The target is Endonuclease IV.

Target sequence: MKVKIADTARYSLKQNPNQDKAEVIERCRIAVYAEYVVADWLSGYVNKGQEDVDDPYTYAWDVLAHPKYCGLRVEVKTHQTDSRWISVTTGHSGEYPYGSGINLGPILNHQVADCIIIFNTKEIHPGVIQYTPKFIGDREDLRKVVRKSNYNGWYLSI

Starting nanobody binder, numbered sequentially along the chain: QVQLQESGGGLVQAGGSLRLSCAASGSTFRIVAMGWYRQAPGKEREFVATIFNGGRTNYADSVKGRFTISRDNAKNTVYLQMNSLKPEDTAVYYCAVSLSFVVGGPPIPDYWGQGTQVTVSS

The predicted pose of the binder on its target:
Amino acid sequence: MKVKIADTARYSLKQNPNQDKAEVIERCRIAVYAEYVVADWLSGYVNKGQEDVDDPYTYAWDVLAHPKYCGLRVEVKTHQTDSRWISVTTGHSGEYPYGSGINLGPILNHQVADCIIIFNTKEIHPGVIQYTPKFIGDREDLRKVVRKSNYNGWYLSI
Amino acid sequence: QVQLQESGGGLVQAGGSLRLSCAASGSTFRIVAMGWYRQAPGKEREFVATIFNGGRTNYADSVKGRFTISRDNAKNTVYLQMNSLKPEDTAVYYCAVSLSFVVGGPPIPDYWGQGTQVTVSS
């Protein structure tokens, strides 16, 4: 877990160096923890980070489920803001281009994951974080709930 | 919503055993943890045990080694095997489910059962 948190934070800071390091580490810790919880649920394992910063899709799936759960490749995302809207994007291309938010590229553009789990996160007391599953589904389920916003972006209608 | 039905309570001699069951029905697809709490007369409700979807368990110190929580995911049912029962285990036992998990703090139950009485006589 600690190694993946550090590698994920290093990658994020390399992509955008203007971020505060402590805030990046905290966001990555919250996100990676959800991956390990999902891996525990599915008797699976978390994909290890790599240092190849030239290919941001090298580790597209986050969790590989045990064969008793069909060996599903699972994308795990956390929504860490107070906004009731979960913004999404496929980046510069794909089905939901432009805008910002949760990156749907791995599951939709590259199809390297079979399903996605999205958690809402809330700090309910200092150092105490509540994780609530907000979306669980495959690509078809996901497409049913993505809507275009008035701001040239996309969000989950859930 | 989630409905919880407890069973298995009763009267037992000290040193005896009981097994509690709790079946969850309704919108169970979002349950991430199931657990047991108890409330003795004149006391506040206290945590006993919890089991998460992956099978990880957590116990109150007062019941470790004597109580075992388990879950049948196909039936959405949680069990509490209570061995070596003591008079101080006498309480109403409540099943609880959580739709979230919490890091750095105690679990937050979202739904509660009606309770089942456990009485341990000397």
């Amino acid at each position: 877990m600690k190694v993946k948190i550090a590698d994920t934070a290093r990658y994020s800071l390399k992509q955008n160096p203007n971020q505060d390091k402590a805030e990046v580490i905290e966001r990555c810790r919250i996100a990676v923890y959800a991956e390990y919880v999902v891996a525990d649920w599915l008797s699976g394992y978390v994909n290890k980070g790599q240092e190849d910063v030239d290919d941001p899709y090298t580790y597209a799936w986050d969790v590989l489920a045990h064969p008793k759960y069909c060996g599903l490749r699972v994308e795990v995302k956390t929504h860490q803001t107070d906004s009731r809207w979960i913004s999404v994007t496929t980046g510069h291309s794909g089905e939901y281009p432009y805008g910002s938010g949760i990156n749907l590229g791995p599951i939709l553009n590259h199809q390297v994951a079979d399903c996605i789990i999205i958690f809402n996160t809330k700090e309910i007391h200092p150092g105490v974080i509540q994780y609530t599953p907000k979306f669980i589904g495959d690509r078809e389920d996901l497409r049913k709930v993505v809507r275009k916003s008035n701001y040239n972006g996309w969000y989950l209608s859930i | 919503q989630v409905q919880l039905q407890e069973s298995g309570g009763g009267l037992v001699q000290a040193g005896g055993s009981l097994r509690l069951s709790c079946a969850a029905s309704g919108s169970t697809f979002r349950i991430v943890a199931m657990g047991w709490y108890r409330q003795a007369p004149g006391k506040e409700r206290e945590f006993v045990a919890t089991i998460f979807n992956g099978g990880r368990t957590n116990y109150a110190d007062s019941v470790k080694g004597r109580f075992t929580i388990s879950r049948d995911n196909a039936k959405n049912t949680v069990y509490l095997q209570m061995n070596s029962l003591k008079p101080e285990d006498t309480a109403v036992y409540y099943c609880a489910v959580s739709l979230s998990f919490v890091v750095g703090g105690p679990p937050i139950p979202d739904y509660w059962g009606q309770g089942t009485q456990v009485t341990v006589s000397s």

All structures and binding outcomes here are computed predictions, not measurements.

## Trial 1: N53M+V103F

The binder's N53, in CDR2, rests against target W41. Its V103, in CDR3, contacts target Y33 and Y131 and shares a backbone hydrogen bond with I129. For N53M+V103F, the prediction is essentially no change from the starting design, which remains the current lead.

M53 still meets W41, while F103 keeps Y33 and the backbone bond but loses Y131. Together, the larger side chains seem to add nothing useful.

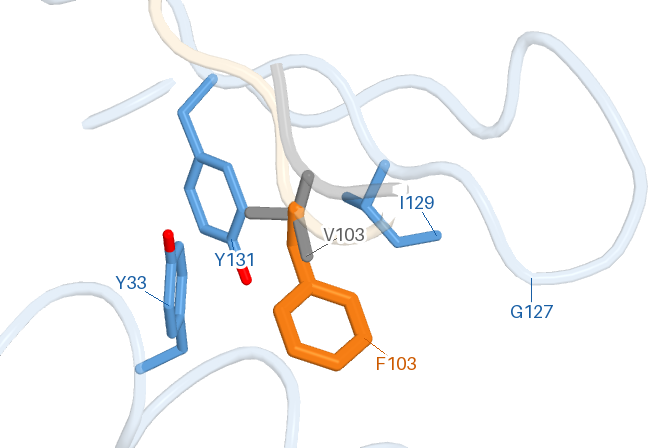
V103F with target Y33, G127, I129 and Y131, showing the old side chain in gray, the new one in orange and target residues in blue. Throughout, dashed lines are the polar contacts of just the one model drawn; the text goes by what most predictions agree on, which may be fewer bonds.

## Trial 2: N53I+L99F

Binder N53 lies against target W41, and L99 in CDR3 only grazes target T132 and P133. Relative to the current lead, N53I+L99F makes the predicted interaction stronger, and both substitutions are carried forward.

The new residues have the same partners as the old. Isoleucine may suit the tryptophan ring better than a polar amide does, but its effect cannot be separated from that of F99.

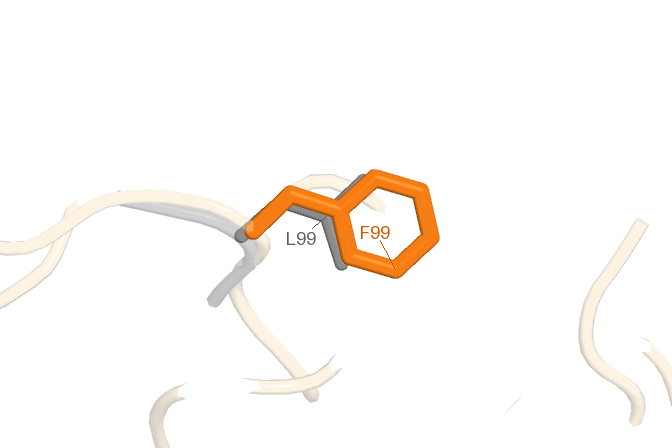
L99F, with no target residue near enough to be drawn.

## Trial 3: G54L

G54, in the binder's CDR2, makes only faint contact with target D40 and W41. Should the binder carry G54L, its affinity is expected to fall steeply, so glycine stays.

L54 reaches target Y33, V37 and D40, but other contacts disappear: binder V32 with target P133, binder F101 with target W41, and the salt bridge from binder R56 to target D40. Making room for leucine probably shifts the whole binder.

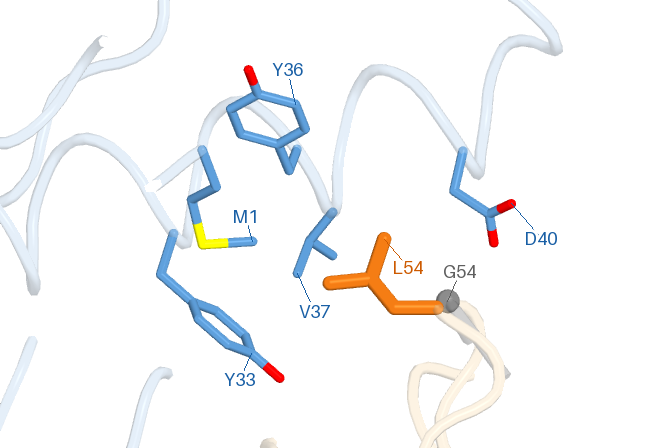
G54L with target Y33, Y36, V37 and D40, the old binder overlaid on the new pose.

## Trial 4: R56K+V103N

Binder R56 forms the salt bridge to target D40, while V103 sits against target Y33 and Y131. Swapped into the current lead, R56K+V103N impairs predicted binding and is not kept.

K56 hardly reaches D40. N103 keeps Y33, loses Y131 and adds hydrogen bonds to the backbone of target G127 and I129, while binder V102 gains target V128 and I129. These additions apparently fail to offset the lost salt bridge, the cost of burying an amide, or both.

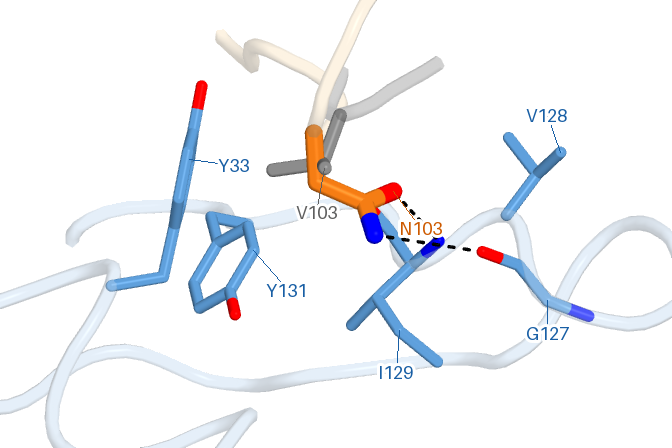
V103N with target Y33, G127, V128, I129 and Y131.

## Trial 5: P107Q

The substitution P107Q is made at a binder CDR3 position with no stable target contact. The predicted outcome for binding is an improvement, and Q107 joins the current lead.

Glutamine has no stable partner either, so contacts do not explain the gain. Removing proline's backbone restriction may let the loop settle more favorably.

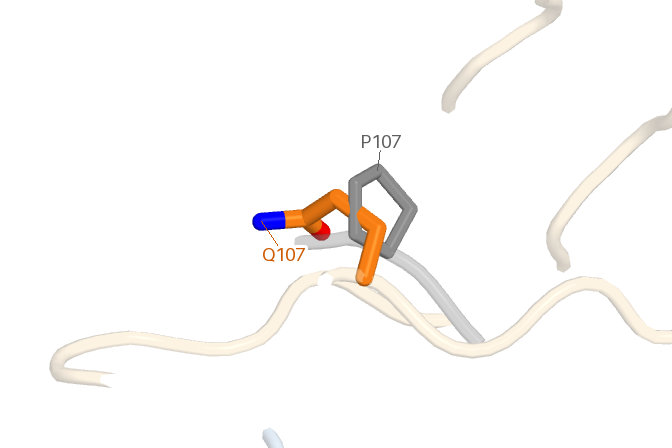
P107Q, with no target residue within drawing range.

## Trial 6: S100P

S100, in the binder's CDR3, hydrogen-bonds to target Q130 and fits against Q130 and T132. Owing to S100P, the modelled complex weakens greatly, and serine is retained.

The variant cannot be placed reliably on the target. Proline removes the hydroxyl and constrains the backbone, which could disturb the neighboring backbone bond between binder F101 and target Y131.

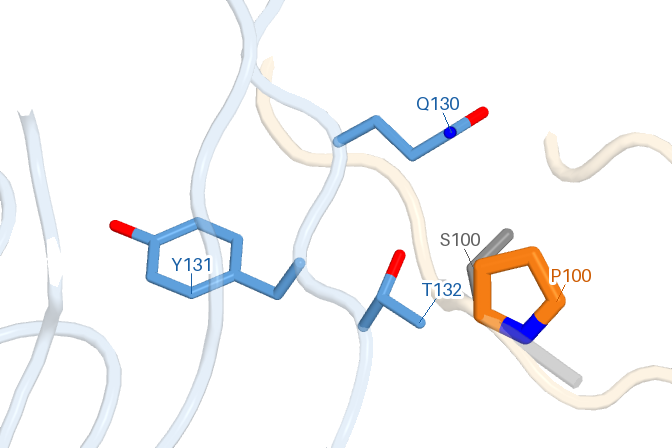
S100P with target Q130, Y131 and T132.

## Trial 7: G54V

Binder G54 sits at the fringe of target D40 and W41. For G54V, the prediction is a regression from the current lead, which stands.

V54 gains contact with W41, yet this brings no net benefit. The loss is milder than with leucine, consistent with a cramped site or a backbone shape that favors glycine.

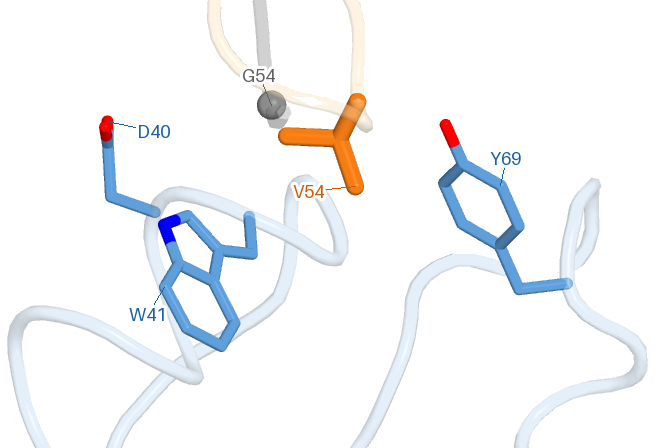
G54V with target D40, W41 and Y69.

## Trial 8: S100L+G105F

Binder S100 engages target Q130 and T132, and G105, further along CDR3, brushes target V128. Relative to the current lead, S100L+G105F makes the computed interaction far weaker, and the pair is dropped.

No dependable bound arrangement emerges. Leucine cannot supply serine's side-chain hydrogen bond, and phenylalanine may crowd the loop, so either could be responsible.

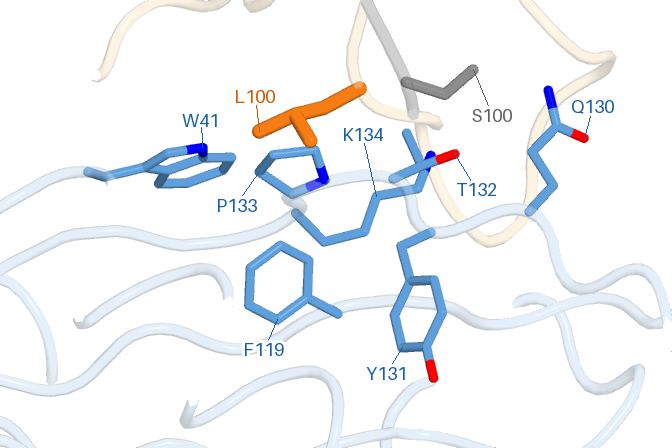
S100L overlaid on the earlier design's pose, with target residues including Q130, Y131 and T132.

## Trial 9: F52Y+F99L

F52, in the binder's CDR2, has no lasting target contact, and binder F99 only skims target T132 and P133. Should the binder carry F52Y+F99L, its affinity is predicted to fall, so both phenylalanines stay.

The contacts are unchanged and offer no explanation. Since this partly reverses trial 2, F99 may help support the loop, but the added hydroxyl at position 52 could equally be the cause.

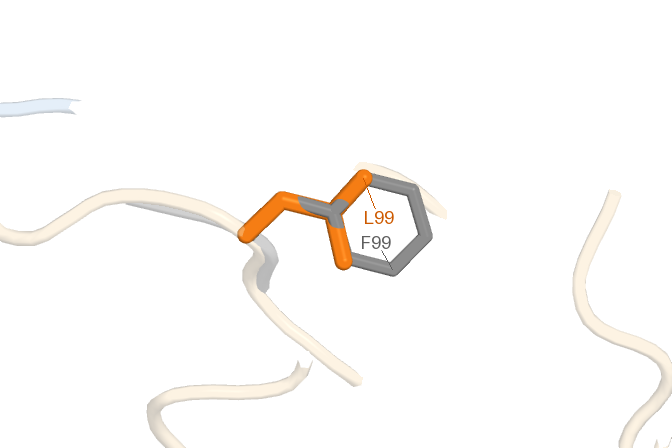
F99L, with no target residue close enough to appear.

## Trial 10: G104Y+G105N

In the binder's CDR3, G104 lightly touches target G127 and V128, and G105 just reaches V128. Swapped into the current lead, G104Y+G105N severely impairs modelled binding and is discarded.

The variant's placement is too uncertain to assign contacts. Glycine permits backbone angles that most residues resist, so this pair may allow a turn that the loop needs.

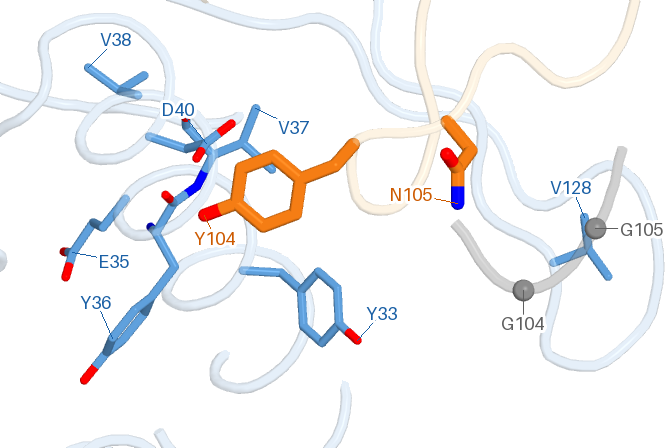
G104Y+G105N overlaid on the earlier design's pose, with target residues including Y33, Y36, V37 and V128.

## Trial 11: F99P+F101T

Binder F99 is marginal to target T132 and P133, whereas F101 nestles among target V37, W41, F119 and Y131 and bonds to the Y131 backbone. The binder receives F99P+F101T, and the predicted outcome is a large decline. Neither is kept.

Again, no reliable complex is obtained. Threonine is probably too small and polar for this hydrophobic patch, although proline may also distort the approach to it.

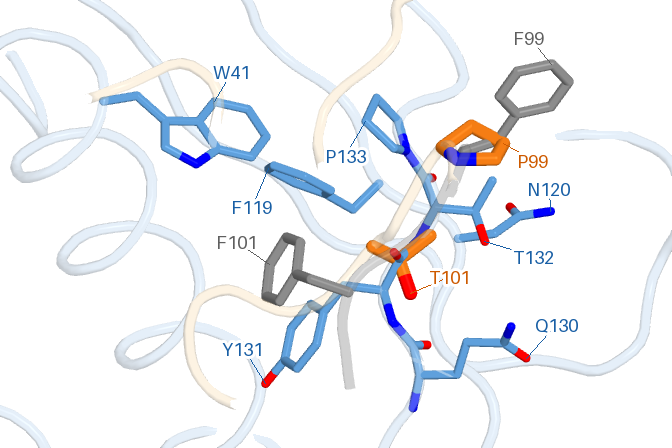
F99P+F101T overlaid on the earlier design's pose, with target residues including W41, F119, Y131 and P133.

## Trial 12: I108H

I108, in the binder's CDR3, makes glancing contact with target I124 and Q130. Owing to I108H, the complex is predicted to weaken sharply, and isoleucine remains.

H108 has no persistent target partner. Such faint lost contacts hardly account for so large an effect, and isoleucine may also brace the loop itself.

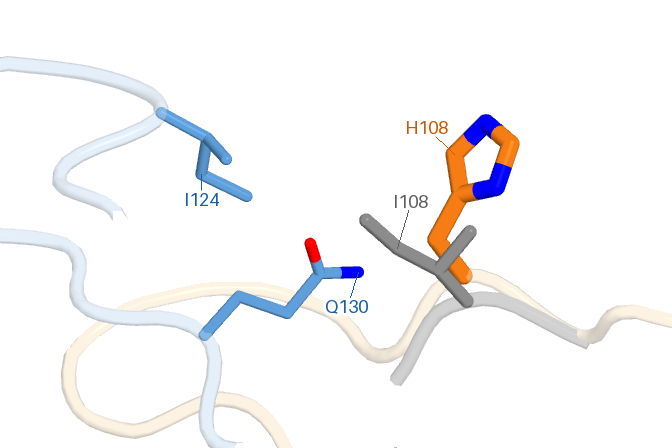
I108H with target I124 and Q130.

## Trial 13: T28I+F101W

T28, in the binder's CDR1, has no consistent target contact, while F101 occupies the patch formed by target V37, W41, F119 and Y131. For T28I+F101W, the prediction is an improvement on the current lead, and both are carried forward.

W101 keeps V37, W41, F119 and the backbone bond to Y131, and now lies against target P133 in place of Y131. Binder R56 and I108 settle against target D40 and I124 respectively, while binder V32 loses P133. The larger ring plausibly fills the patch better, though I28, still without a partner, is not tested separately.

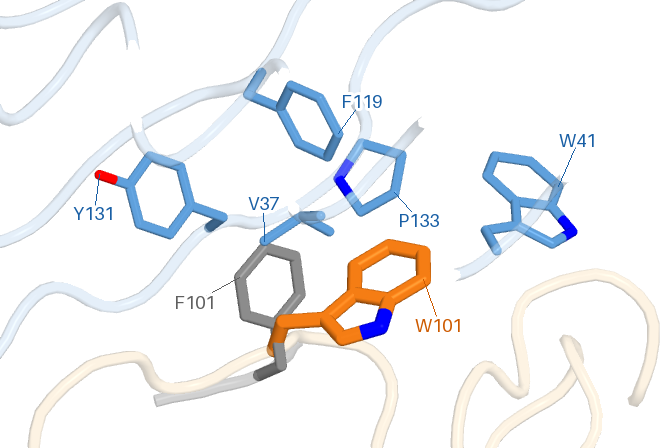
F101W with target V37, W41, F119, Y131 and P133.

## Trial 14: I53F+I108F

Binder I53 leans on target W41, and binder I108 on target I124. Relative to the current lead, I53F+I108F makes the predicted interaction much weaker, so both isoleucines stay.

F53 retains W41, and F108 contacts target Q130 as well as I124, so no lost partner explains the result. One or both rigid rings may fit less comfortably than a branched aliphatic chain.

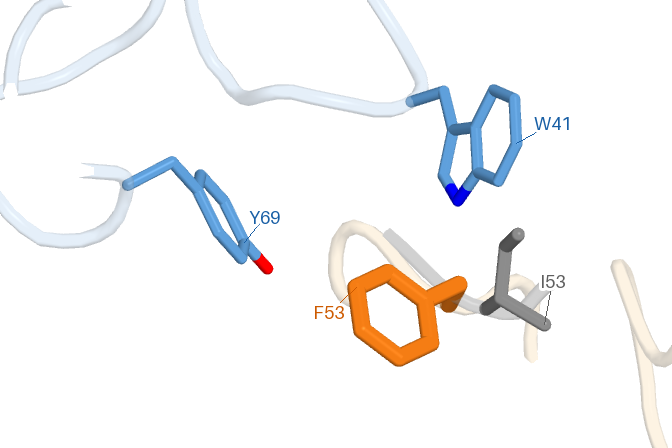
I53F with target W41 and Y69.

## Trial 15: G54Y+W101I

Binder G54 now grazes only target W41, and W101 spans target V37, W41, F119 and P133. Should the binder carry G54Y+W101I, its computed affinity drops steeply, and the current lead stands.

I101 keeps only W41 and the backbone bond to target Y131. Y54 meets target W41, L42 and Y69, while binder I53 loses W41. Both an underfilled patch and crowding in CDR2 are plausible causes.

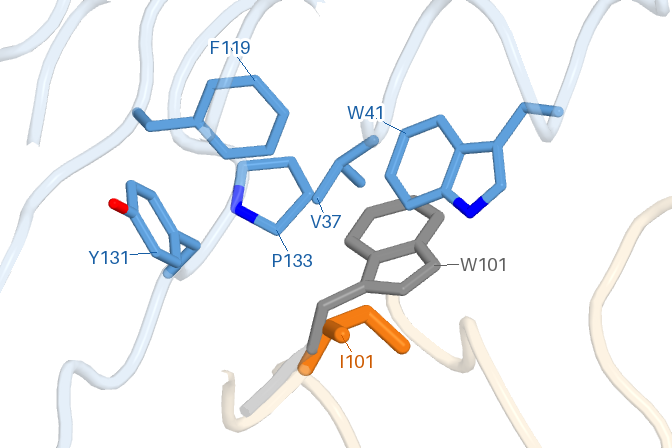
W101I with target V37, W41, F119, Y131 and P133.

## Trial 16: G54M

Binder G54, at the edge of target W41, is now changed alone. Swapped into the current lead, G54M greatly impairs predicted binding and is not retained.

M54 contacts target W41, L42 and Y69, and its backbone hydrogen-bonds to Y69. Binder V32 also regains target P133. Every variant tried at position 54 gains local contacts yet fares worse, suggesting that glycine's small size or backbone freedom matters more.

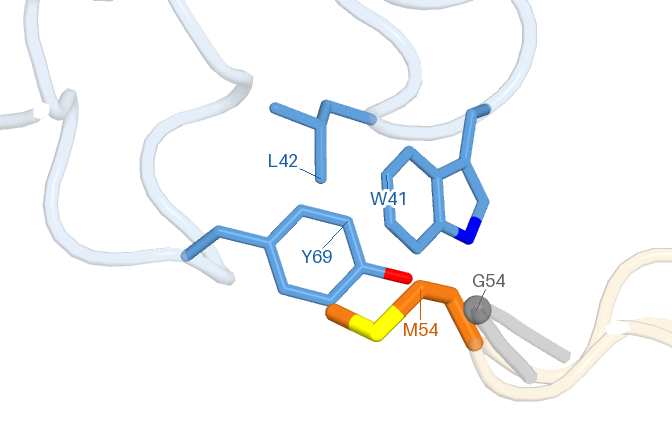
G54M with target W41, L42 and Y69, the old binder overlaid on the new pose.

## Trial 17: G104V

Binder G104 lies just within reach of target G127 and V128. Owing to G104V, the modelled complex weakens, and glycine is kept.

V104 rests against target Y33. As in trial 10, a side chain here may strain the turn, at a cost that the new contact does not repay.

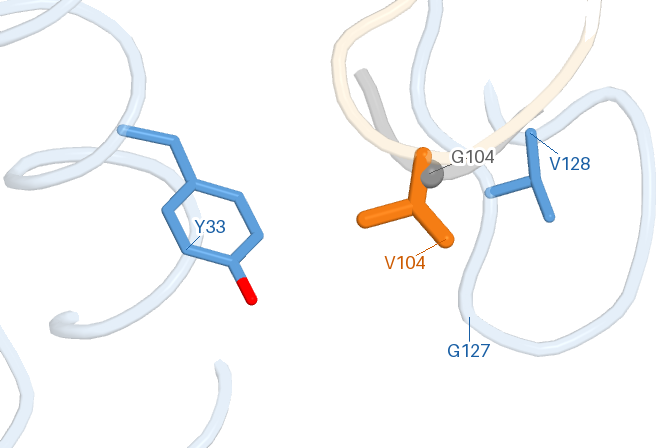
G104V with target Y33, G127 and V128.

## What the target wants from a binder

The best design comes from trial 13 and carries T28I+N53I+L99F+F101W+P107Q. It is predicted to bind far better than the starting nanobody, and its interface is modelled with confidence.

Final sequence: QVQLQESGGGLVQAGGSLRLSCAASGSIFRIVAMGWYRQAPGKEREFVATIFIGGRTNYADSVKGRFTISRDNAKNTVYLQMNSLKPEDTAVYYCAVSFSWVVGGPQIPDYWGQGTQVTVSS

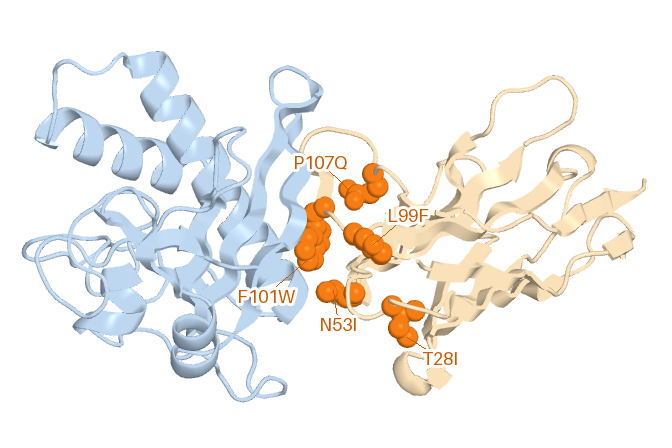
The whole final complex, with the target in pale blue, the binder in pale orange and side chains that differ from the start as orange spheres.

The predictions favor a CDR3 that pairs its backbone with the target's strand, through binder W101 to target Y131 and binder V103 to target I129. Position 101 suits a large aromatic side chain that covers target V37, W41, F119 and P133. Around it, the favored binder residues are serine at 100 to hydrogen-bond with target Q130, a hydrophobic residue at 103 against target Y33, and isoleucine at 108 beside target I124.

In CDR2, the predictions favor an aliphatic residue at 53 against target W41 and arginine at 56 for the salt bridge to target D40. Binder Q107 helps without a stable contact, while I28 and F99 accompany gains but have no isolated effect.

The changes to avoid are side chains in place of binder G54 or G104, proline at 100 and histidine at 108. Paired substitutions also caution, less directly, against shrinking residue 101, replacing G105 or R56, and putting phenylalanine at both 53 and 108. Extra contacts alone do not ensure better predicted binding, which appears to depend also on preserving the shape of the loops.